Engineer: The target is a PucR C-terminal helix-turn-helix domain-containing protein from Micrococcaceae, possibly just one domain of it.

Target sequence: MENFTTAAFRHRSLWALLRDDAELAVTLRAFFDASLDVAECAKRMQLHKNTVYYRIGKVSRITDLDFGNPRHSLVALLHVQEWAGTQKEHVGQK

Starting minibinder, 82 residues: SERERLERLFLEAVAEAEKILEGLEALVEAFKRKAEEEGEELSPEEFSLKFYEENGKAYIEGLKGAAEFVVLARALEEAINA

Predicted complex (target, then binder):
């Protein structure tokens, strides 16, 4: 019970990143919305692919998450969803 | 008891999330094996790009399904500890 739920919702460095770095947080959310496709993410954000690669790579290095690993991607998705919910309550639909 | 019922439902939700994750892990491994059988030599970065181009929709749909079970498990855990 504790280990699975704890890992899924209490990733400290990812939560700190989402709270403190809006640019990386928005990029990570867009990455999931683009089904983890860097080119599609870049298109939706109107950024160059290299910028998206850099930002997602930075998230991966800071959090020690590998988005090719389904368990790591699930943790990231759950944190992004919770973070997005707090943004709607606080500032409307941002 | 009601607590025992909630605990069973919690464990079932976790088990469903684990089944989905195991399926996604198998999807990644099947793609790796297919690439090896076809003689493709891909760097880790090239592998990820090709994987998501071909499988990204199925992968994200699986992740979303697993996420729903994890959210359910958390709600059941809160009910058990209320």
């Amino acid at each position: 019970m504790e280990n699975f739920t704890t890992a899924a919702f209490r990733h400290r460095s990812l939560w700190a990143l989402l709270r403190d770095d809006a640019e990386l947080a928005v990029t990570l959310r867009a990455f999931f919305d683009a089904s983890l496709d860097v080119a599609e993410c870049a298109k939706r954000m109107q950024l160059h692919k290299n910028t998206v690669y850099y930002r997602i790579g930075k998230v991966s290095r800071i959090t020690d998450l590998d988005f090719g690993n389904p368990r790591h991607s699930l943790v990231a998705l759950l944190h992004v969803q919770e973070w997005a919910g707090t943004q709607k309550e606080h500032v409307g639909q941002k | 008891s009601e607590r025992e019922r909630l605990e069973r439902l919690f464990l079932e939700a976790v088990a469903e999330a684990e089944k989905i994750l195991e399926g996604l892990e198998a999807l990644v491994e099947a793609f790796k094996r297919k690439a090896e059988e076809e003689g493709e030599e891909l760097s880790p970065e090239e592998f990820s790009l090709k994987f998501y181009e071909e499988n990204g929709k199925a992968y994200i749909e699986g992740l979303k399904g697993a996420a729903e079970f994890v959210v359910l498990a958390r709600a059941l855990e809160e009910a058990i500890n209320a």

How does the binder sit?

Analyst: The structures and binding outcomes discussed here are all computed predictions, with nothing measured. The binder lays two helices against the target. Its L21, L24, Y59, L63, A66 and A67 cover a patch formed by target L36, P70, S73, L74 and L78. Binder Y52 and Y59 hydrogen-bond to the backbone of target F67. Binder E18 and E25 form salt bridges with target R71, as binder R74 does with target E82, while binder F10, V14, V70 and E77 meet the target's N-terminal stretch.

Engineer: What does L49Q+E53K do? Neither original residue, both on the second helix, has a steady target contact.

Analyst: This design is expected to be a stronger binder and becomes the current lead. K53 forms a salt bridge with target D37, Q49 grazes target Y53, and binder I60 gains contact with target F32. Replacing a negative charge with a positive one near an aspartate plausibly helps, but neither mutation can be credited alone.

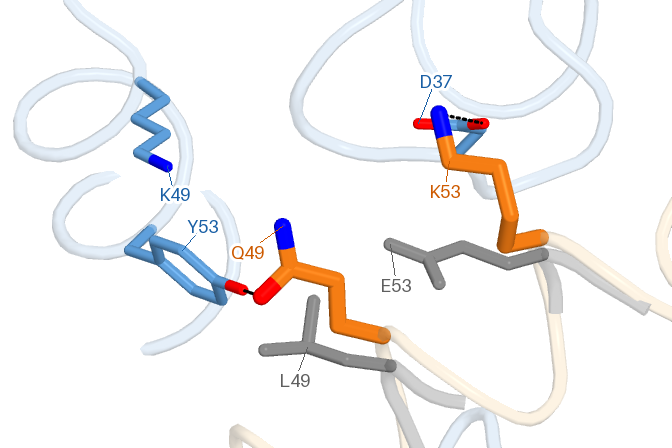
L49Q+E53K near target D37, K49 and Y53, with old side chains in gray, new ones in orange and target residues in blue. Only one of the repeated predictions is pictured each time, with dashes for its possible hydrogen bonds; the description keeps to bonds found in a majority of the models.

Engineer: In that lead, binder Y52 rests against target L36 and hydrogen-bonds to the backbone of F67 and G68. What about Y52F?

Analyst: A stronger binder is expected, so the current lead now carries L49Q+Y52F+E53K. F52 lies against target L36, F67 and G68. The hydroxyl's hydrogen bonds are gone, as is binder K53's salt bridge. A plain ring may fit these loops better, with no polar group to strip of water.

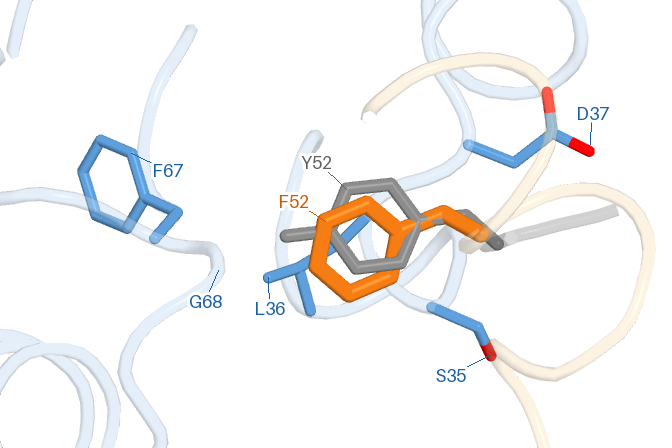
Y52F among target S35, L36, D37, F67 and G68.

Engineer: Further along that helix, I60 contacts target F32 and S35. How does I60Q fare?

Analyst: Predicted binding is about the same, so the lead stays. Q60 keeps those neighbors, adds target L36 and hydrogen-bonds to the backbone of F32. The new bond may only repay the cost of partly burying an amide.

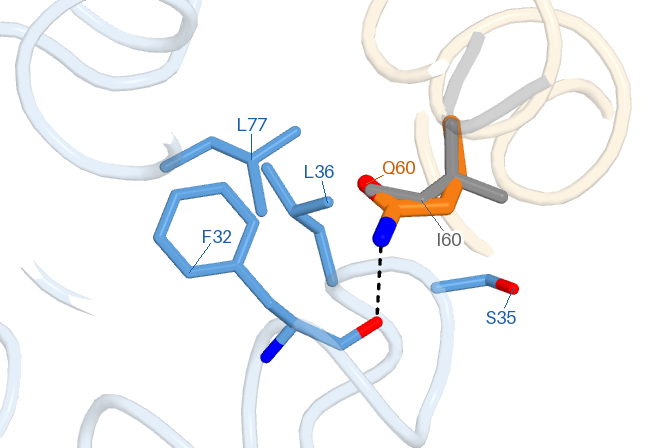
I60Q beside target F32, S35, L36 and L77.

Engineer: And K64L, where the lysine only brushes target L77?

Analyst: It is expected to be neither a stronger nor a weaker binder. L64 settles against target L77, but binder I60 loses touch with target F32, so one hydrophobic contact may simply replace another.

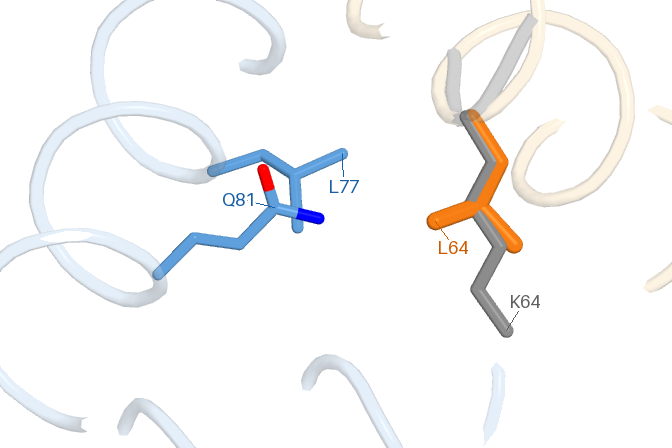
K64L with target L77 and Q81.

Engineer: V14D+S48N changes both helices. V14 touches target F4, and S48 has no stable partner. What follows?

Analyst: Expected binding matches the current lead. D14 hydrogen-bonds to target T5, and N48 to target D66. Binder L21 picks up target F4, while binder E77 loses a hydrogen bond to target T5. The gains and losses may cancel.

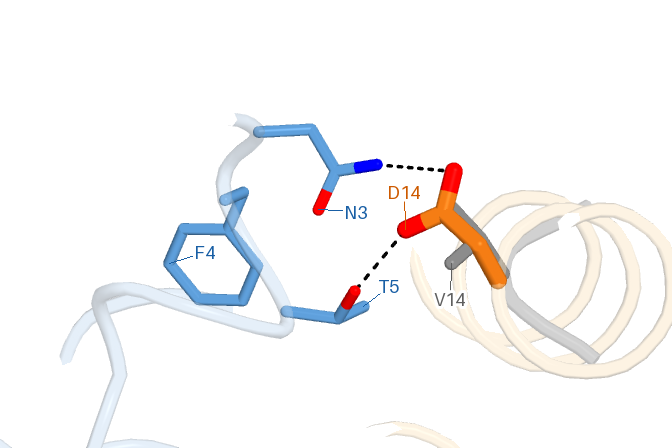
V14D near target N3, F4 and T5.

Engineer: What about F10K+V14D? In the lead, these first-helix residues contact target T5 and F4, respectively.

Analyst: The pair is expected to give a comparable binder. K10 and D14 only skim target T5, which gains contact with binder A73 and loses its bond to binder E77. Since both hydrophobic side chains can go, this edge probably contributes little.

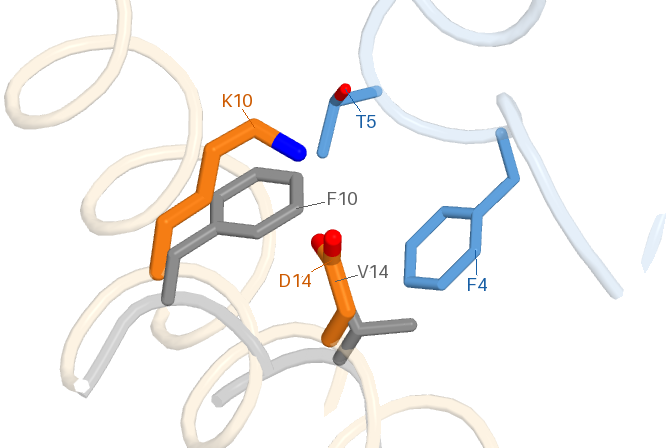
F10K+V14D beside target F4 and T5.

Engineer: Binder L63 sits against target P70, S73 and L74, and K64 lightly touches target L77. What happens with L63F+K64I?

Analyst: That design is expected to be a far weaker binder than the current lead. F63 keeps the same neighbors, I64 has no steady contact, and binder Y59 no longer nestles against target S73. The larger ring may crowd the center of the interface, especially as leucine at 64 is tolerated. But isoleucine branches closer to the backbone than leucine and could also be responsible.

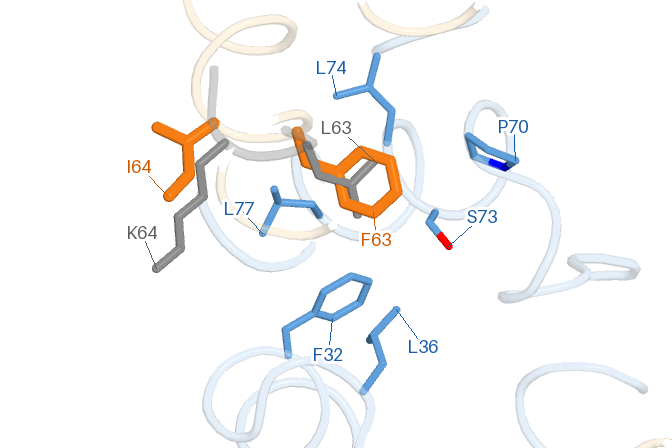
L63F+K64I with target F32, L36, P70, S73, L74 and L77.

Engineer: How does F10K do alone, replacing the ring that meets target T5?

Analyst: No real change in binding is predicted. K10 has no lasting contact. Binder V70 and R74 leave target F9, and R74 trades its salt bridge for hydrogen bonds to the backbone of target F4 and T6. This end seems able to adopt alternative arrangements.

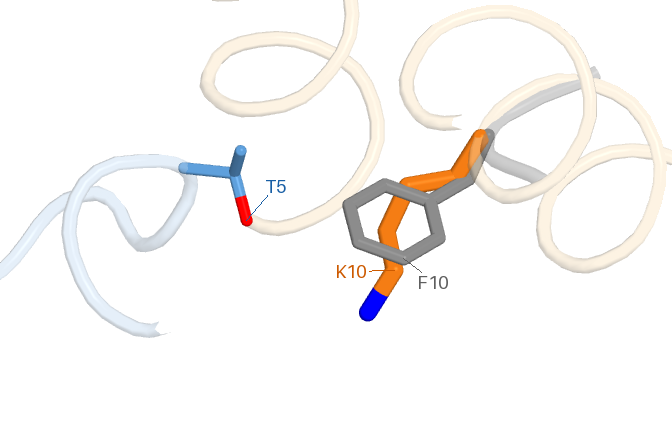
F10K next to target T5.

Engineer: Early in the second helix, E45 leans on target Y53 and hydrogen-bonds to it. What does E45L give?

Analyst: An equally strong binder is expected. L45 still touches target Y53, without the hydrogen bond, and binder Q49 now bonds to the backbone of target L36 and V38. Those contacts may compensate, or the original bond may be worth little.

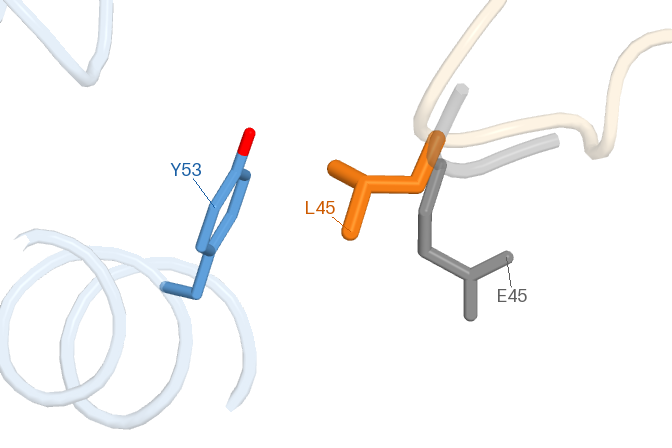
E45L beside target Y53.

Engineer: Neither binder S48 nor E61 holds a steady target contact. What about S48N+E61K?

Analyst: It is expected to bind about as well as the lead. N48 hydrogen-bonds to target D66, binder Q49 engages target L36 and V38, and K61 finds no partner. The charge reversal probably falls outside the interface.

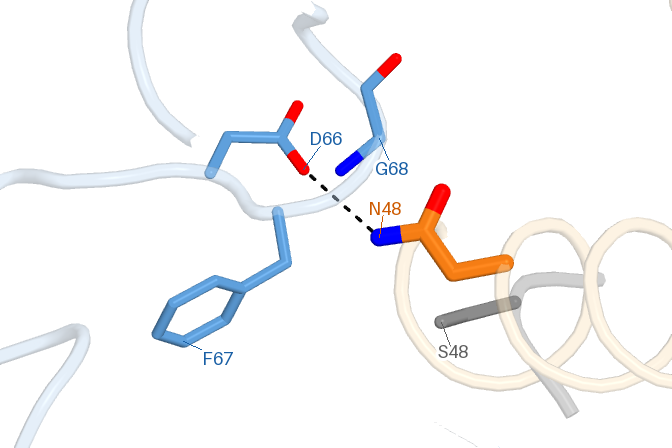
S48N near target D66, F67 and G68.

Engineer: E45L+R74T alters both ends of the second helix. E45 bonds to target Y53, while R74 touches target F9 and pairs with E82. How does it compare?

Analyst: Predicted strength stays level. L45 keeps contact with target Y53, T74 meets target T6, and binder Q49 again bonds to the target backbone. Since E45L alone is also neutral, the arginine's salt bridge looks dispensable.

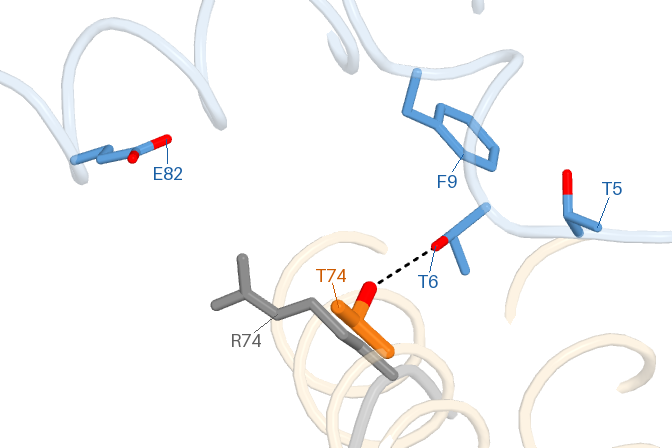
R74T with target T5, T6, F9 and E82.

Engineer: And E22G+E77K? E22 grazes target R71, and E77 hydrogen-bonds to target T5.

Analyst: This is expected to be a similar binder. Neither new residue contacts the target steadily. Binder R74 loses its salt bridge, and binder L21 gains target F4. Both glutamates appear to be peripheral.

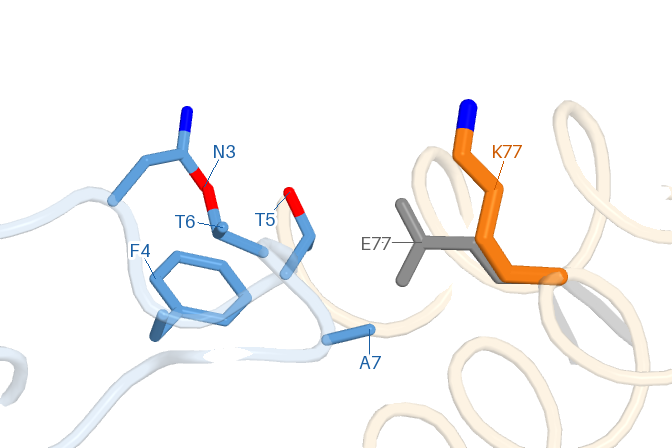
E77K alongside target N3, F4, T5, T6 and A7.

Engineer: What does S48N do by itself, given that the serine has no regular partner?

Analyst: It leaves expected binding essentially unchanged. N48 again bonds to target D66, and binder Q49 to the backbone of target L36 and V38. Every design with N48 makes the D66 bond without improving, perhaps because water satisfies these groups just as well.

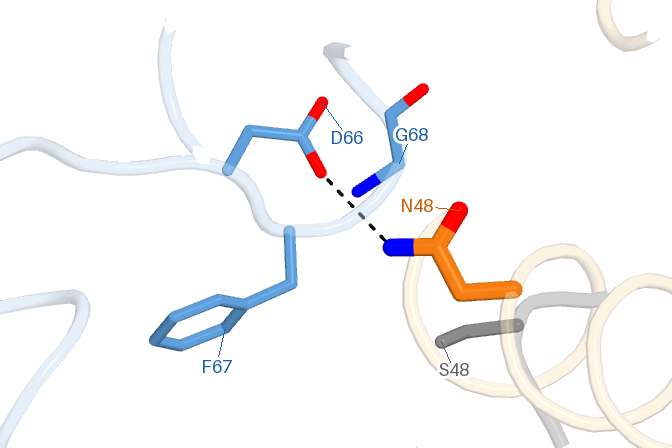
S48N with target D66, F67 and G68.

Engineer: Consider I60N+R74Y. I60 meets target F32 and S35, and R74 meets target F9 and E82.

Analyst: The prediction is a binder on a par with the lead. N60 hydrogen-bonds to the backbone of target F32 and touches S35 and L36. Y74 rests on target T6, to which binder E77 now bonds. As with glutamine, an amide at 60 seems acceptable when it finds a backbone partner.

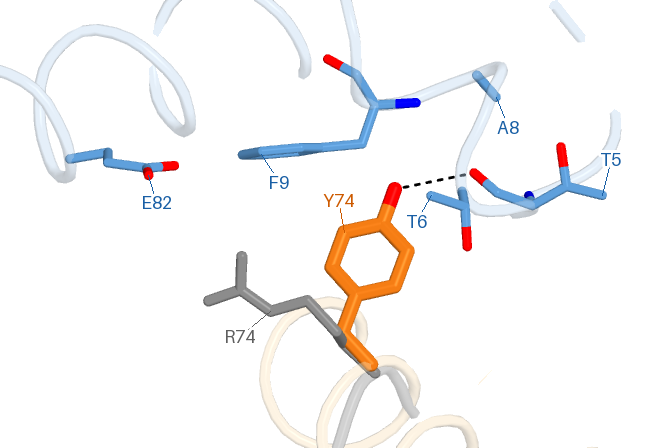
R74Y near target T5, T6, A8, F9 and E82.

Engineer: E77Q removes the charge from the residue bonded to target T5. Does it matter?

Analyst: Hardly, as far as predicted strength goes. Q77 has no steady contact, binder V70 and R74 move off target F9, and R74 swaps its salt bridge for a bond to the backbone of target F4. The shift resembles that with F10K, again suggesting an adaptable edge.

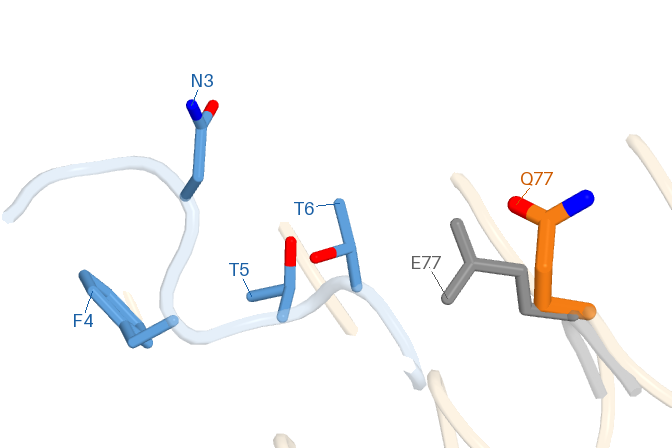
E77Q beside target N3, F4, T5 and T6.

Engineer: What about E45D+L63I? E45 bonds to target Y53, and L63 lies against target P70, S73 and L74.

Analyst: It is expected to be an equivalent binder. The shorter D45 loses target Y53. I63 keeps leucine's neighbors and adds target L77, while binder A66 loses target L74 and binder Q49 gains its backbone bonds. Isoleucine probably fits because it preserves leucine's size and hydrophobic character.

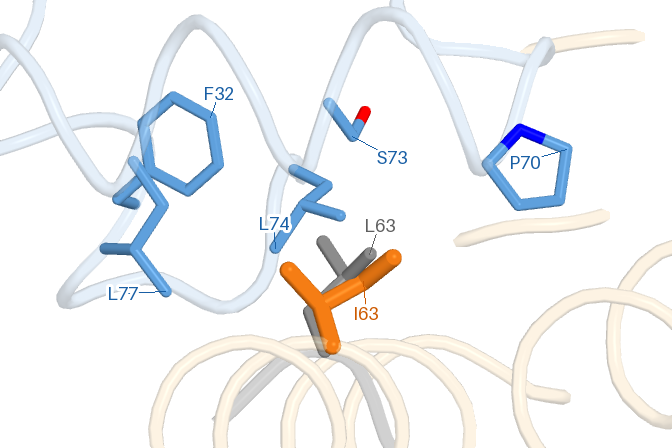
L63I among target F32, P70, S73, L74 and L77.

Engineer: On the first helix, A17 makes no consistent target contact. How does A17V do?

Analyst: Much the same binding is predicted. V17 reaches target F4, but that small hydrophobic contact apparently adds too little to matter.

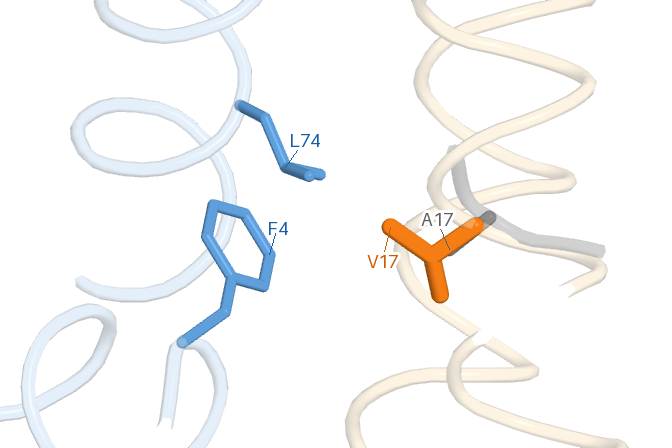
A17V with target F4 and L74.

Engineer: Binder L21 contacts target P70, R71 and L74, and binder K53 just reaches target D37. What comes of L21P+K53R?

Analyst: This too is expected to bind about as strongly as the lead. P21 retains only target R71, and R53 remains at the fringe of target D37. Proline usually disrupts a helix, and the contacts do not explain why it is tolerated here.

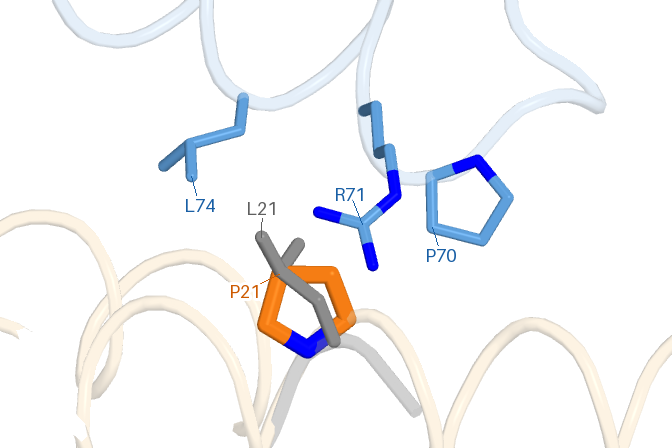
L21P beside target P70, R71 and L74.

Engineer: And G56F+A66L, on the second helix? G56 brushes target S35, and A66 touches target L74.

Analyst: A far weaker binder is expected. F56 lies against target D37, and L66 against target F4 and L74. The first helix gains contacts, including binder E18 and L21 with target F4. However, E18 loses its salt bridge to target R71, L21 loses target L74, and binder E25 loses target P70. The added bulk may displace that helix, though either mutation could be the cause.

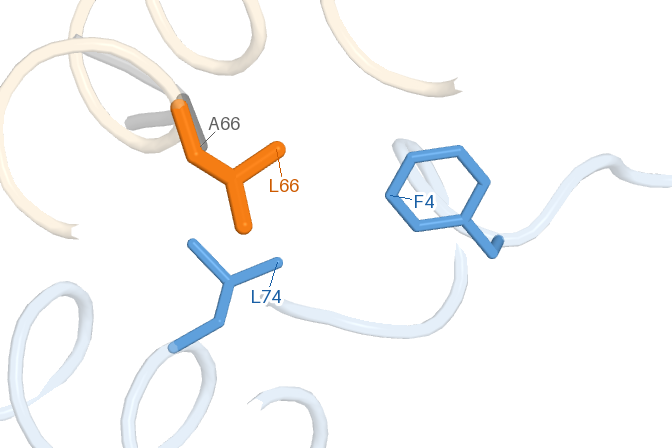
A66L near target F4 and L74.

Engineer: Which design comes out best overall?

Analyst: The one carrying L49Q+Y52F+E53K, with no other mutation kept. It is expected to be a stronger binder than the start, and its interface is predicted with confidence.

Final sequence: SERERLERLFLEAVAEAEKILEGLEALVEAFKRKAEEEGEELSPEEFSQKFFKENGKAYIEGLKGAAEFVVLARALEEAINA

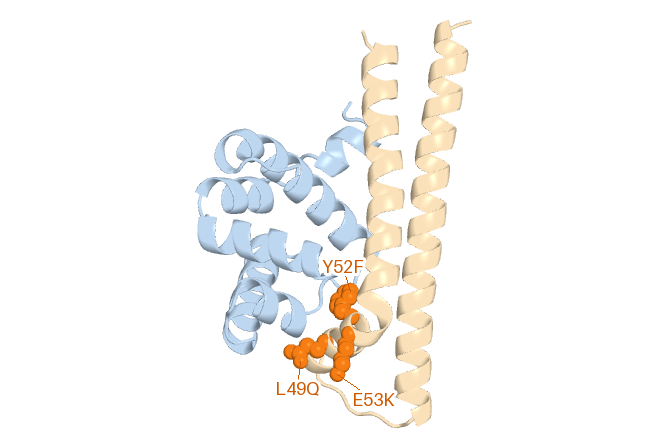
The whole final complex, with the target in pale blue, the binder in pale orange and the side chains changed by L49Q+Y52F+E53K as orange spheres.

Engineer: So what does this target want from a binder?

Analyst: The predictions favor a snug, mostly hydrophobic face over target L36, P70, L74 and L78. On the binder, that means phenylalanine rather than tyrosine at 52, a leucine-sized aliphatic residue at 63, and Q49 with K53 near target Y53 and D37. Binder Y59 bonds to the target's F67 backbone and S73, and binder E18 and E25 complement target R71, although no mutation tests those residues directly.

Binder positions 10, 14, 45, 48, 74 and 77 tolerate substitution, and 60 accepts isoleucine or an amide. Extra hydrogen bonds or small contacts around the rim bring no predicted gain. The main thing to avoid appears to be added bulk in the center: both designs expected to be far weaker binders enlarge residues there, at 63 in one and at 56 and 66 in the other.